# Substitutions in a helical minibinder against a Streptomycetaceae nuclear transport factor 2 family protein

The starting design was a 68-residue minibinder that lay with two helices against a nuclear transport factor 2 family protein from Streptomycetaceae. All structures and binding effects described here were computed, and however reasonable they appear, none was measured.

Target: MPPPGSGPAADPLIQQALDQASTRDLPADEEQRLLDLGRTAWLGETAGYSQVRIQAATARRDNTPAVDPHAQHPLRAVVRLVWAGADPAGTFLDGRTATVTFAQNGDRSWTRIS

Starting design: NRRREEEKEEEIRRLEEILARIAIRIIELMIELMRSGEEDRREIYFNIYILIRVYTVVYEELERELNQ

Predicted starting complex, target first:
Amino acid sequence: MPPPGSGPAADPLIQQALDQASTRDLPADEEQRLLDLGRTAWLGETAGYSQVRIQAATARRDNTPAVDPHAQHPLRAVVRLVWAGADPAGTFLDGRTATVTFAQNGDRSWTRIS
Amino acid sequence: NRRREEEKEEEIRRLEEILARIAIRIIELMIELMRSGEEDRREIYFNIYILIRVYTVVYEELERELNQ
């Protein structure tokens, strides 16, 4: 049985919509690492919430605009999440959004920057 | 058929509830966009775009359930 106030039948549809909102541009292994990091980082932000569930997530390069191919900046990535949770007053909502941003270190690890 | 119809009605109700909540989130973000500074608008606009796409995909599934 799905939890009360959630739409688990819709989670794959939400993921499909999120996937289609941008083009995959990361190697599959980096994408998965960032998804894991982004989920973990965001769940740490939800301490005051209950019934927390990540409904969908994507990881992409930071595409703030890729018009300058000569830029020599550290790689950045954005994890976007759609999530559900009851706020501290007990009001359950789904369709909440979150964004977690990372920069890649010289050793290829990722550090959250926002 | 009665049980099957009841299960379909439950599914429709769940999809309608999700659509309603997503619509509320979109409205809240639109209000936030109107009150935001220029530096924040790009991110808010993109979140609205994401939720509109989510709404559309869920709505299409609801239409399929209603049409059999």
């Amino acid at each position: 049985m799905p939890p009360p106030g959630s739409g688990p039948a819709a989670d794959p549809l939400i993921q499909q919509a999120l996937d289609q909102a941008s083009t995959r541009d990361l190697p599959a292994d980096e994408e998965q690492r960032l998804l894991d990091l982004g989920r973990t980082a965001w769940l740490g932000e939800t301490a005051g919430y209950s019934q927390v569930r990540i409904q969908a997530a994507t990881a992409r390069r930071d595409n703030t605009p890729a018009v300058d191919p000569h830029a020599q900046h550290p790689l950045r990535a954005v994890v976007r999440l759609v999530w559900a949770g009851a706020d501290p007053a007990g009001t359950f909502l789904d369709g909440r959004t979150a964004t977690v941003t990372f920069a890649q270190n010289g050793d290829r690890s990722w550090t959250r920057i926002s | 058929n009665r049980r099957r119809e009841e299960e379909k009605e439950e599914e429709i109700r769940r999809l309608e509830e999700i659509l309603a909540r997503i619509a509320i989130r979109i409205i809240e973000l639109m209000i936030e966009l109107m009150r935001s500074g220029e530096e924040d608008r790009r991110e808010i606009y993109f979140n609205i775009y994401i939720l509109i796409r989510v709404y559309t995909v869920v709505y299409e599934e609801l239409e399929r359930e209603l049409n059999q």

Binder helix 2 made most of the contacts. Its Y49, I50, R53, V54, V57, V58 and E61 covered a largely nonpolar target helix, from L13 to A21. Its E43, F46, N47 and L51 met the target's strands at R80, T97 and T99. On binder helix 1, I18 touched target A10, and R21 formed a salt bridge with target D94.

Each design was compared with the best so far, called the working design. Below, residues belong to the binder unless assigned to the target.

## R21K, R42G, E43N and V57K

This combination was strongly disfavored by the calculation and gave no reliable pose. E43N removed the charge that had paired with target R80, while V57K put a charge against nonpolar target L13 and A17. Either could have contributed, as could a glycine loosening helix 2.

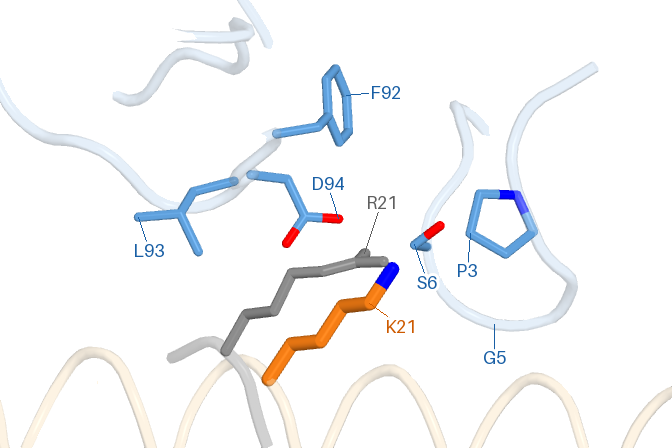
R21K is shown near target F92, L93 and D94, with the old side chain gray, the new one orange and target residues blue. Each close-up shows one of several predicted models, with close polar atoms joined by dashes; the text counts only contacts that most of the models share.

## F46L and L51M

Predicted binding was weaker with this pair, and the binder's placement became uncertain. F46 had rested on target R80, and L51 on target T97. Both replacements were hydrophobic, so shape may have mattered, particularly the loss of a flat ring against arginine.

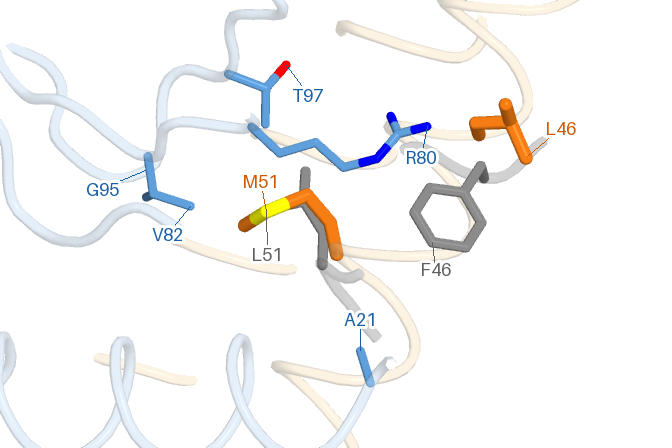
L51M and F46L are shown with target R80, V82 and T97.

## E17R

E17R was predicted to be harmless but brought no gain. Neither side chain on helix 1 kept a steady target contact, which probably explains why the charge reversal was tolerated. Elsewhere, R25 came close to the likewise positive target R96. The starting design was retained.

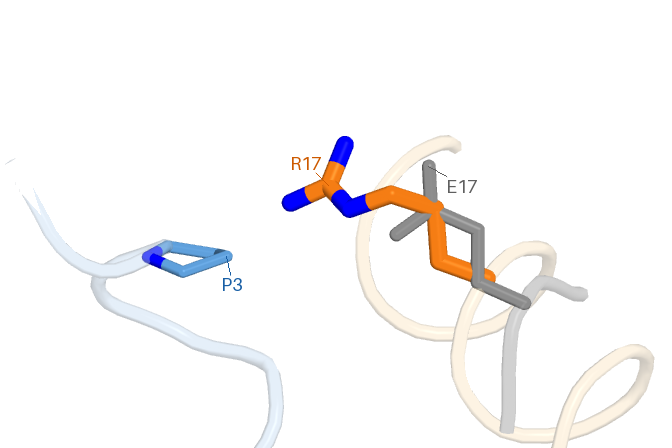
E17R is shown with target P3.

## E43N and I50K

Together these substitutions were expected to reduce affinity sharply. No dependable pose emerged. The salt bridge to target R80 again lost its acidic partner, and lysine replaced the isoleucine covering target L18, where burying a charge would presumably be costly.

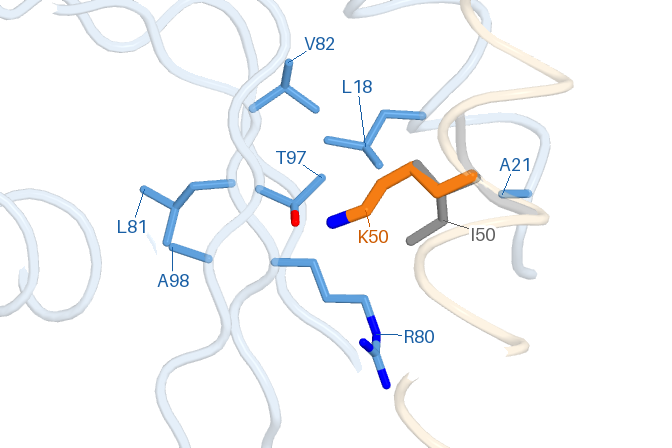
I50K, overlaid on the earlier pose, is shown with target L18, A21 and V82.

## R14F, R21L, I50V and R53K

This design was far inferior by the score and could not be placed with confidence. R14 had made no steady contact, but the other changes removed the charge facing target D94, shortened the side chain on target L18 and altered the one on target Q20 and A21. Their effects could not be separated.

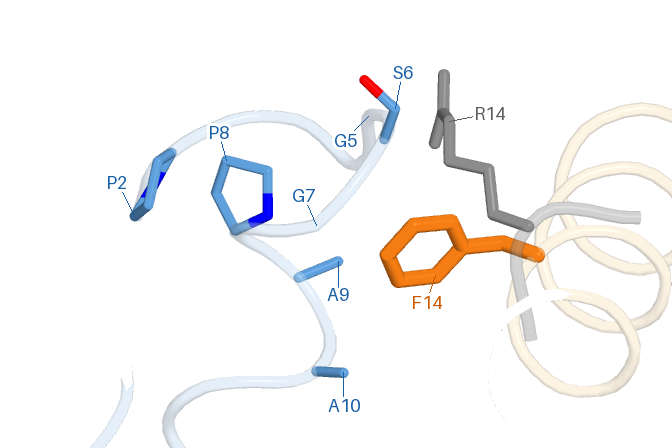
R14F is shown beside target residues G5 to A10.

## R25Y and N47I

The calculation disfavored this pair and left the pose unresolved. R25 had only grazed target D94 through T97, while N47 had packed on target T97. Larger or less polar groups may have fitted poorly against this exposed strand.

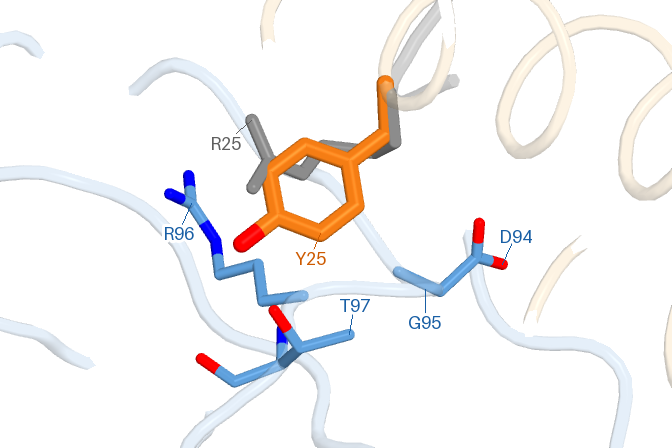
R25Y, overlaid on the earlier pose, is shown with target D94 through T97.

## V58L

V58L was expected to enhance affinity greatly. Both valine and leucine packed on target L13, so the contacts alone did not explain the gain. Leucine's longer reach and greater helix propensity may have improved the fit of helix 2. This became the working design.

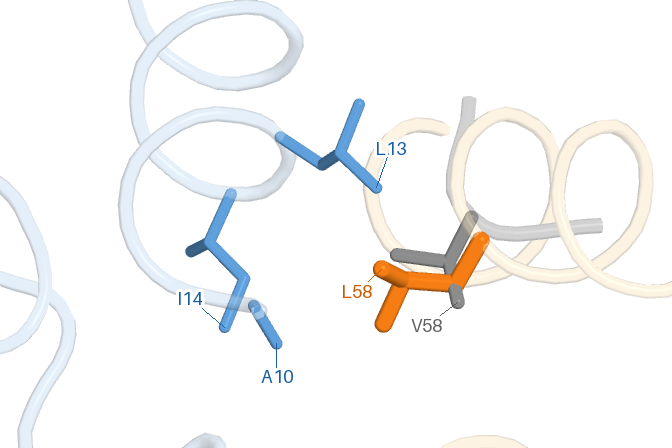
V58L is shown with target A10, L13 and I14.

## E17L, L29F, F46M and E61P

Predicted binding fell steeply with these four substitutions, and no trustworthy pose remained. Positions 17 and 29 had contributed little or no contact. F46M removed the ring on target R80, and E61P placed a helix-breaking residue opposite target L13, making these the likelier causes.

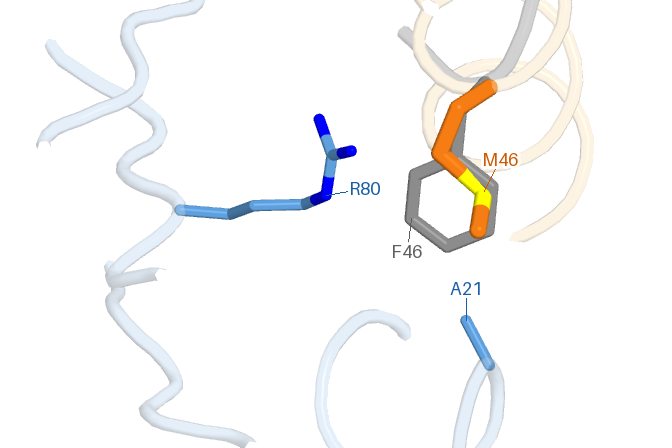
F46M is shown with target A21 and R80.

## R14E and R21S

This pair was superior by the score. R14 had only brushed target G7, whereas E14 packed on target P8. Serine gave up arginine's salt bridge with target D94 and its contacts with target G5 and F92, but stayed against target L93 and D94 and hydrogen-bonded to the D94 backbone. A small polar residue may have let helix 1 settle closer, although neither substitution was tested alone. Both were carried into the working design.

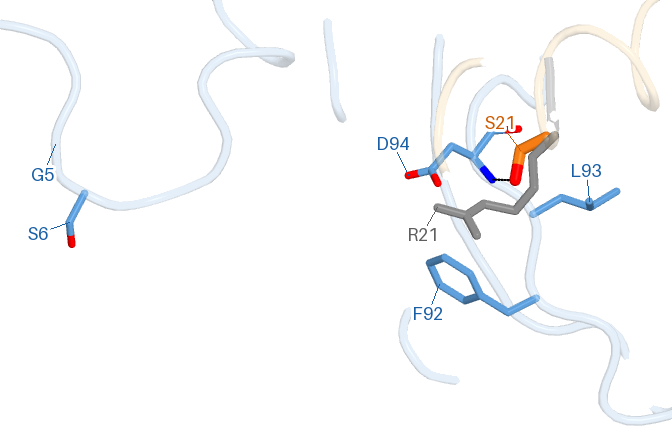
R21S is shown with target G5, F92, L93 and D94.

## R25H and V57L

These two substitutions were predicted to be very harmful. Histidine kept the packing on target L93, G95 and R96, relieved the like-charge approach to R96 and hydrogen-bonded to the target D94 backbone. Position 57 exchanged target L13 for Q16 while keeping A17. Helix 1 gained contacts with target G7 and A10, but S21 and I24 left target L93, and N47 lost its hydrogen bond to target T97. Those losses may have outweighed the gains.

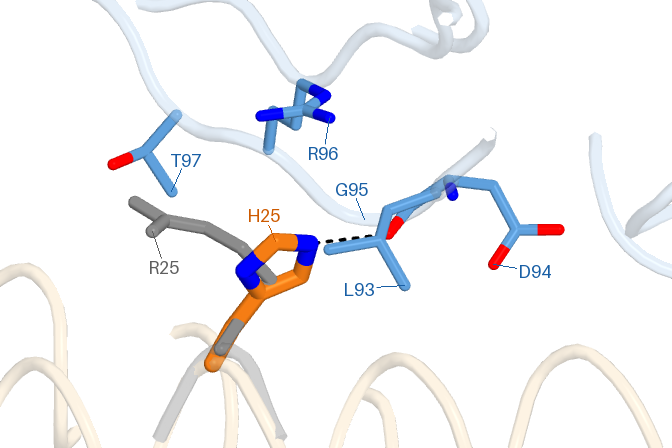
R25H is shown with target L93 through T97.

## E11Y, R53L, V54L and V57W

The calculation heavily disfavored this more hydrophobic set. Y11 reached target A9 and L54 added target V82, but L53 could not keep arginine's hydrogen bond to target Q20, and W57 moved off target L13 toward Q16 and Q20. Packing of R25 on target G95 and E43 on target T99 also disappeared, suggesting that the bulk had displaced the binder.

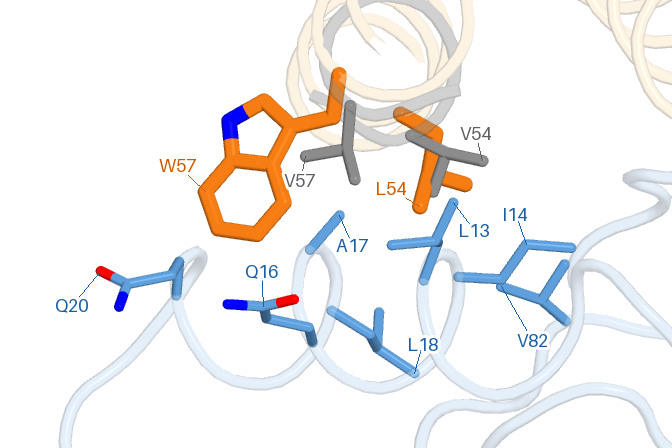
V57W and V54L are shown with target L13, I14, A17, Q20 and V82.

## E28S and L51N

Predicted binding was much weaker for this design, whose pose was uncertain. E28 had scarcely reached target L93, whereas L51 had packed on target G95 and T97. Replacing that nonpolar cover with an amide was the more plausible cause.

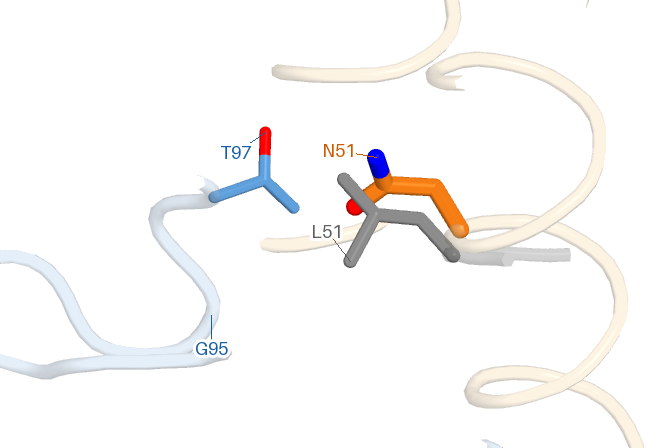
L51N is shown with target G95 and T97.

## I18K, E28P, L51F and L58F

This set proved markedly inferior by the score and yielded no credible pose. Lysine replaced the isoleucine on target D94, and proline entered helix 1. Rings replaced the leucines on target G95 and T97 and on target A10, L13 and I14. Crowding or helix distortion could have been responsible.

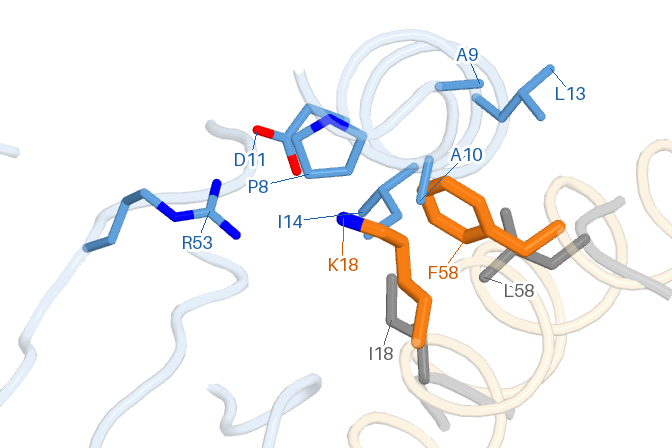
L58F and I18K, overlaid on the earlier pose, are shown with target A10, D11, L13 and I14.

## E11T, R25H, R53G and L58I

A large reduction in affinity was expected from this combination. T11 barely reached target A9, G53 gave up target Q20 and A21, and I58 lost target A10, which I18 now touched. H25 kept arginine's packing, but N47 again lost its hydrogen bond to target T97. That recurrence cast suspicion on R25H without isolating it, and glycine may also have destabilized helix 2.

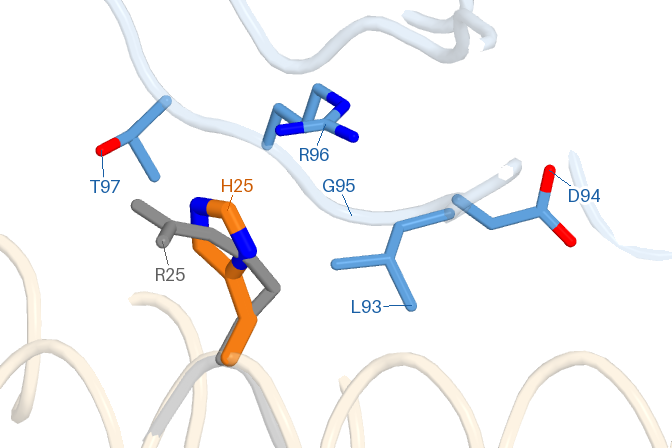
R25H is shown against target L93, G95 and R96.

## R53N

R53N left predicted binding essentially unchanged. Asparagine lost the hydrogen bond to target Q20 and only skimmed target A17 and A21, so arginine's contacts apparently contributed little. The working design kept R53.

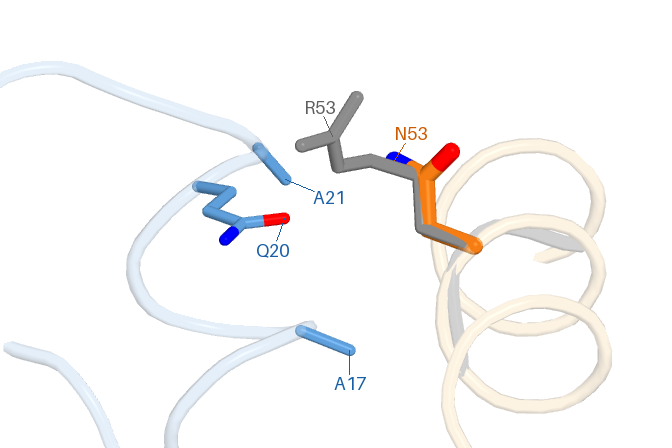
R53N is shown with target A17, Q20 and A21.

## I50L, R53N, V57L and L58I

The calculation favored this combination. L50 added target A17 to its contact with L18, and L57 added target Q16 while retaining L13 and A17. I58 held target A10 and L13 but released I14, and N53 again made little contact. E14 gained packing on target G7 and A9 and a hydrogen bond to the G7 backbone, while Y49, L51 and V54 each lost a contact.

V57L and L58I had both appeared in much poorer designs alongside R25H, so their effects probably depended on context. The nonpolar side chains may have fitted better as a group. All four substitutions were kept.

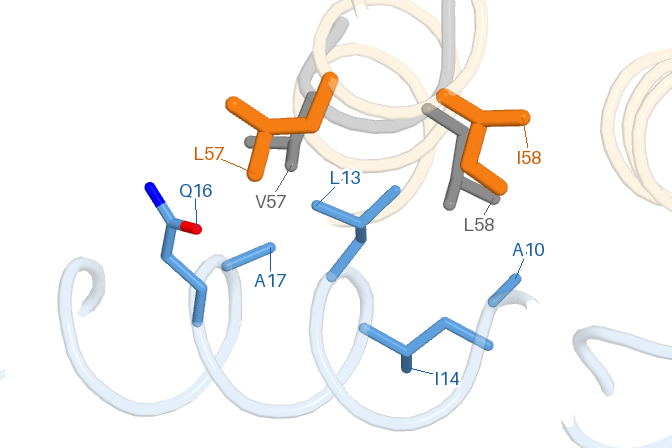
V57L and L58I are shown with target A10, L13, I14, Q16 and A17.

## The final design

The last design was the best overall, with a confidently modelled interface and predicted binding far stronger than at the start. It carried R14E, R21S, I50L, R53N, V57L and L58I.

Final design: NRRREEEKEEEIRELEEILASIAIRIIELMIELMRSGEEDRREIYFNIYLLINVYTLIYEELERELNQ

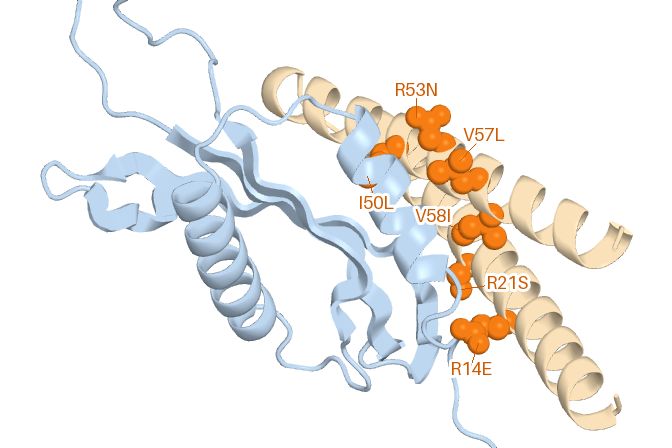
The final complex is shown with the target pale blue, the binder pale orange and side chains differing from the start as orange spheres.

## What the predictions favored

The predictions favored medium-sized aliphatic side chains at binder positions 50, 54, 57 and 58, covering target A10, L13, I14, A17 and L18. At the target's strands, the best designs kept acidic E43 and aromatic F46 against target R80, polar N47 at target T97, and leucine at position 51. On helix 1, they paired E14 at the target's N-terminal loop with a small polar S21 at target D94, and retained I18, I24 and R25. Positions 17 and 53 each tolerated a substitution.

Designs with lysines or large rings on the nonpolar patch, glycine or proline within the helices, or replacements at positions 25, 43, 46, 47 or 51 were disfavored. These substitutions always came in combination, so the case against any one of them remained tentative.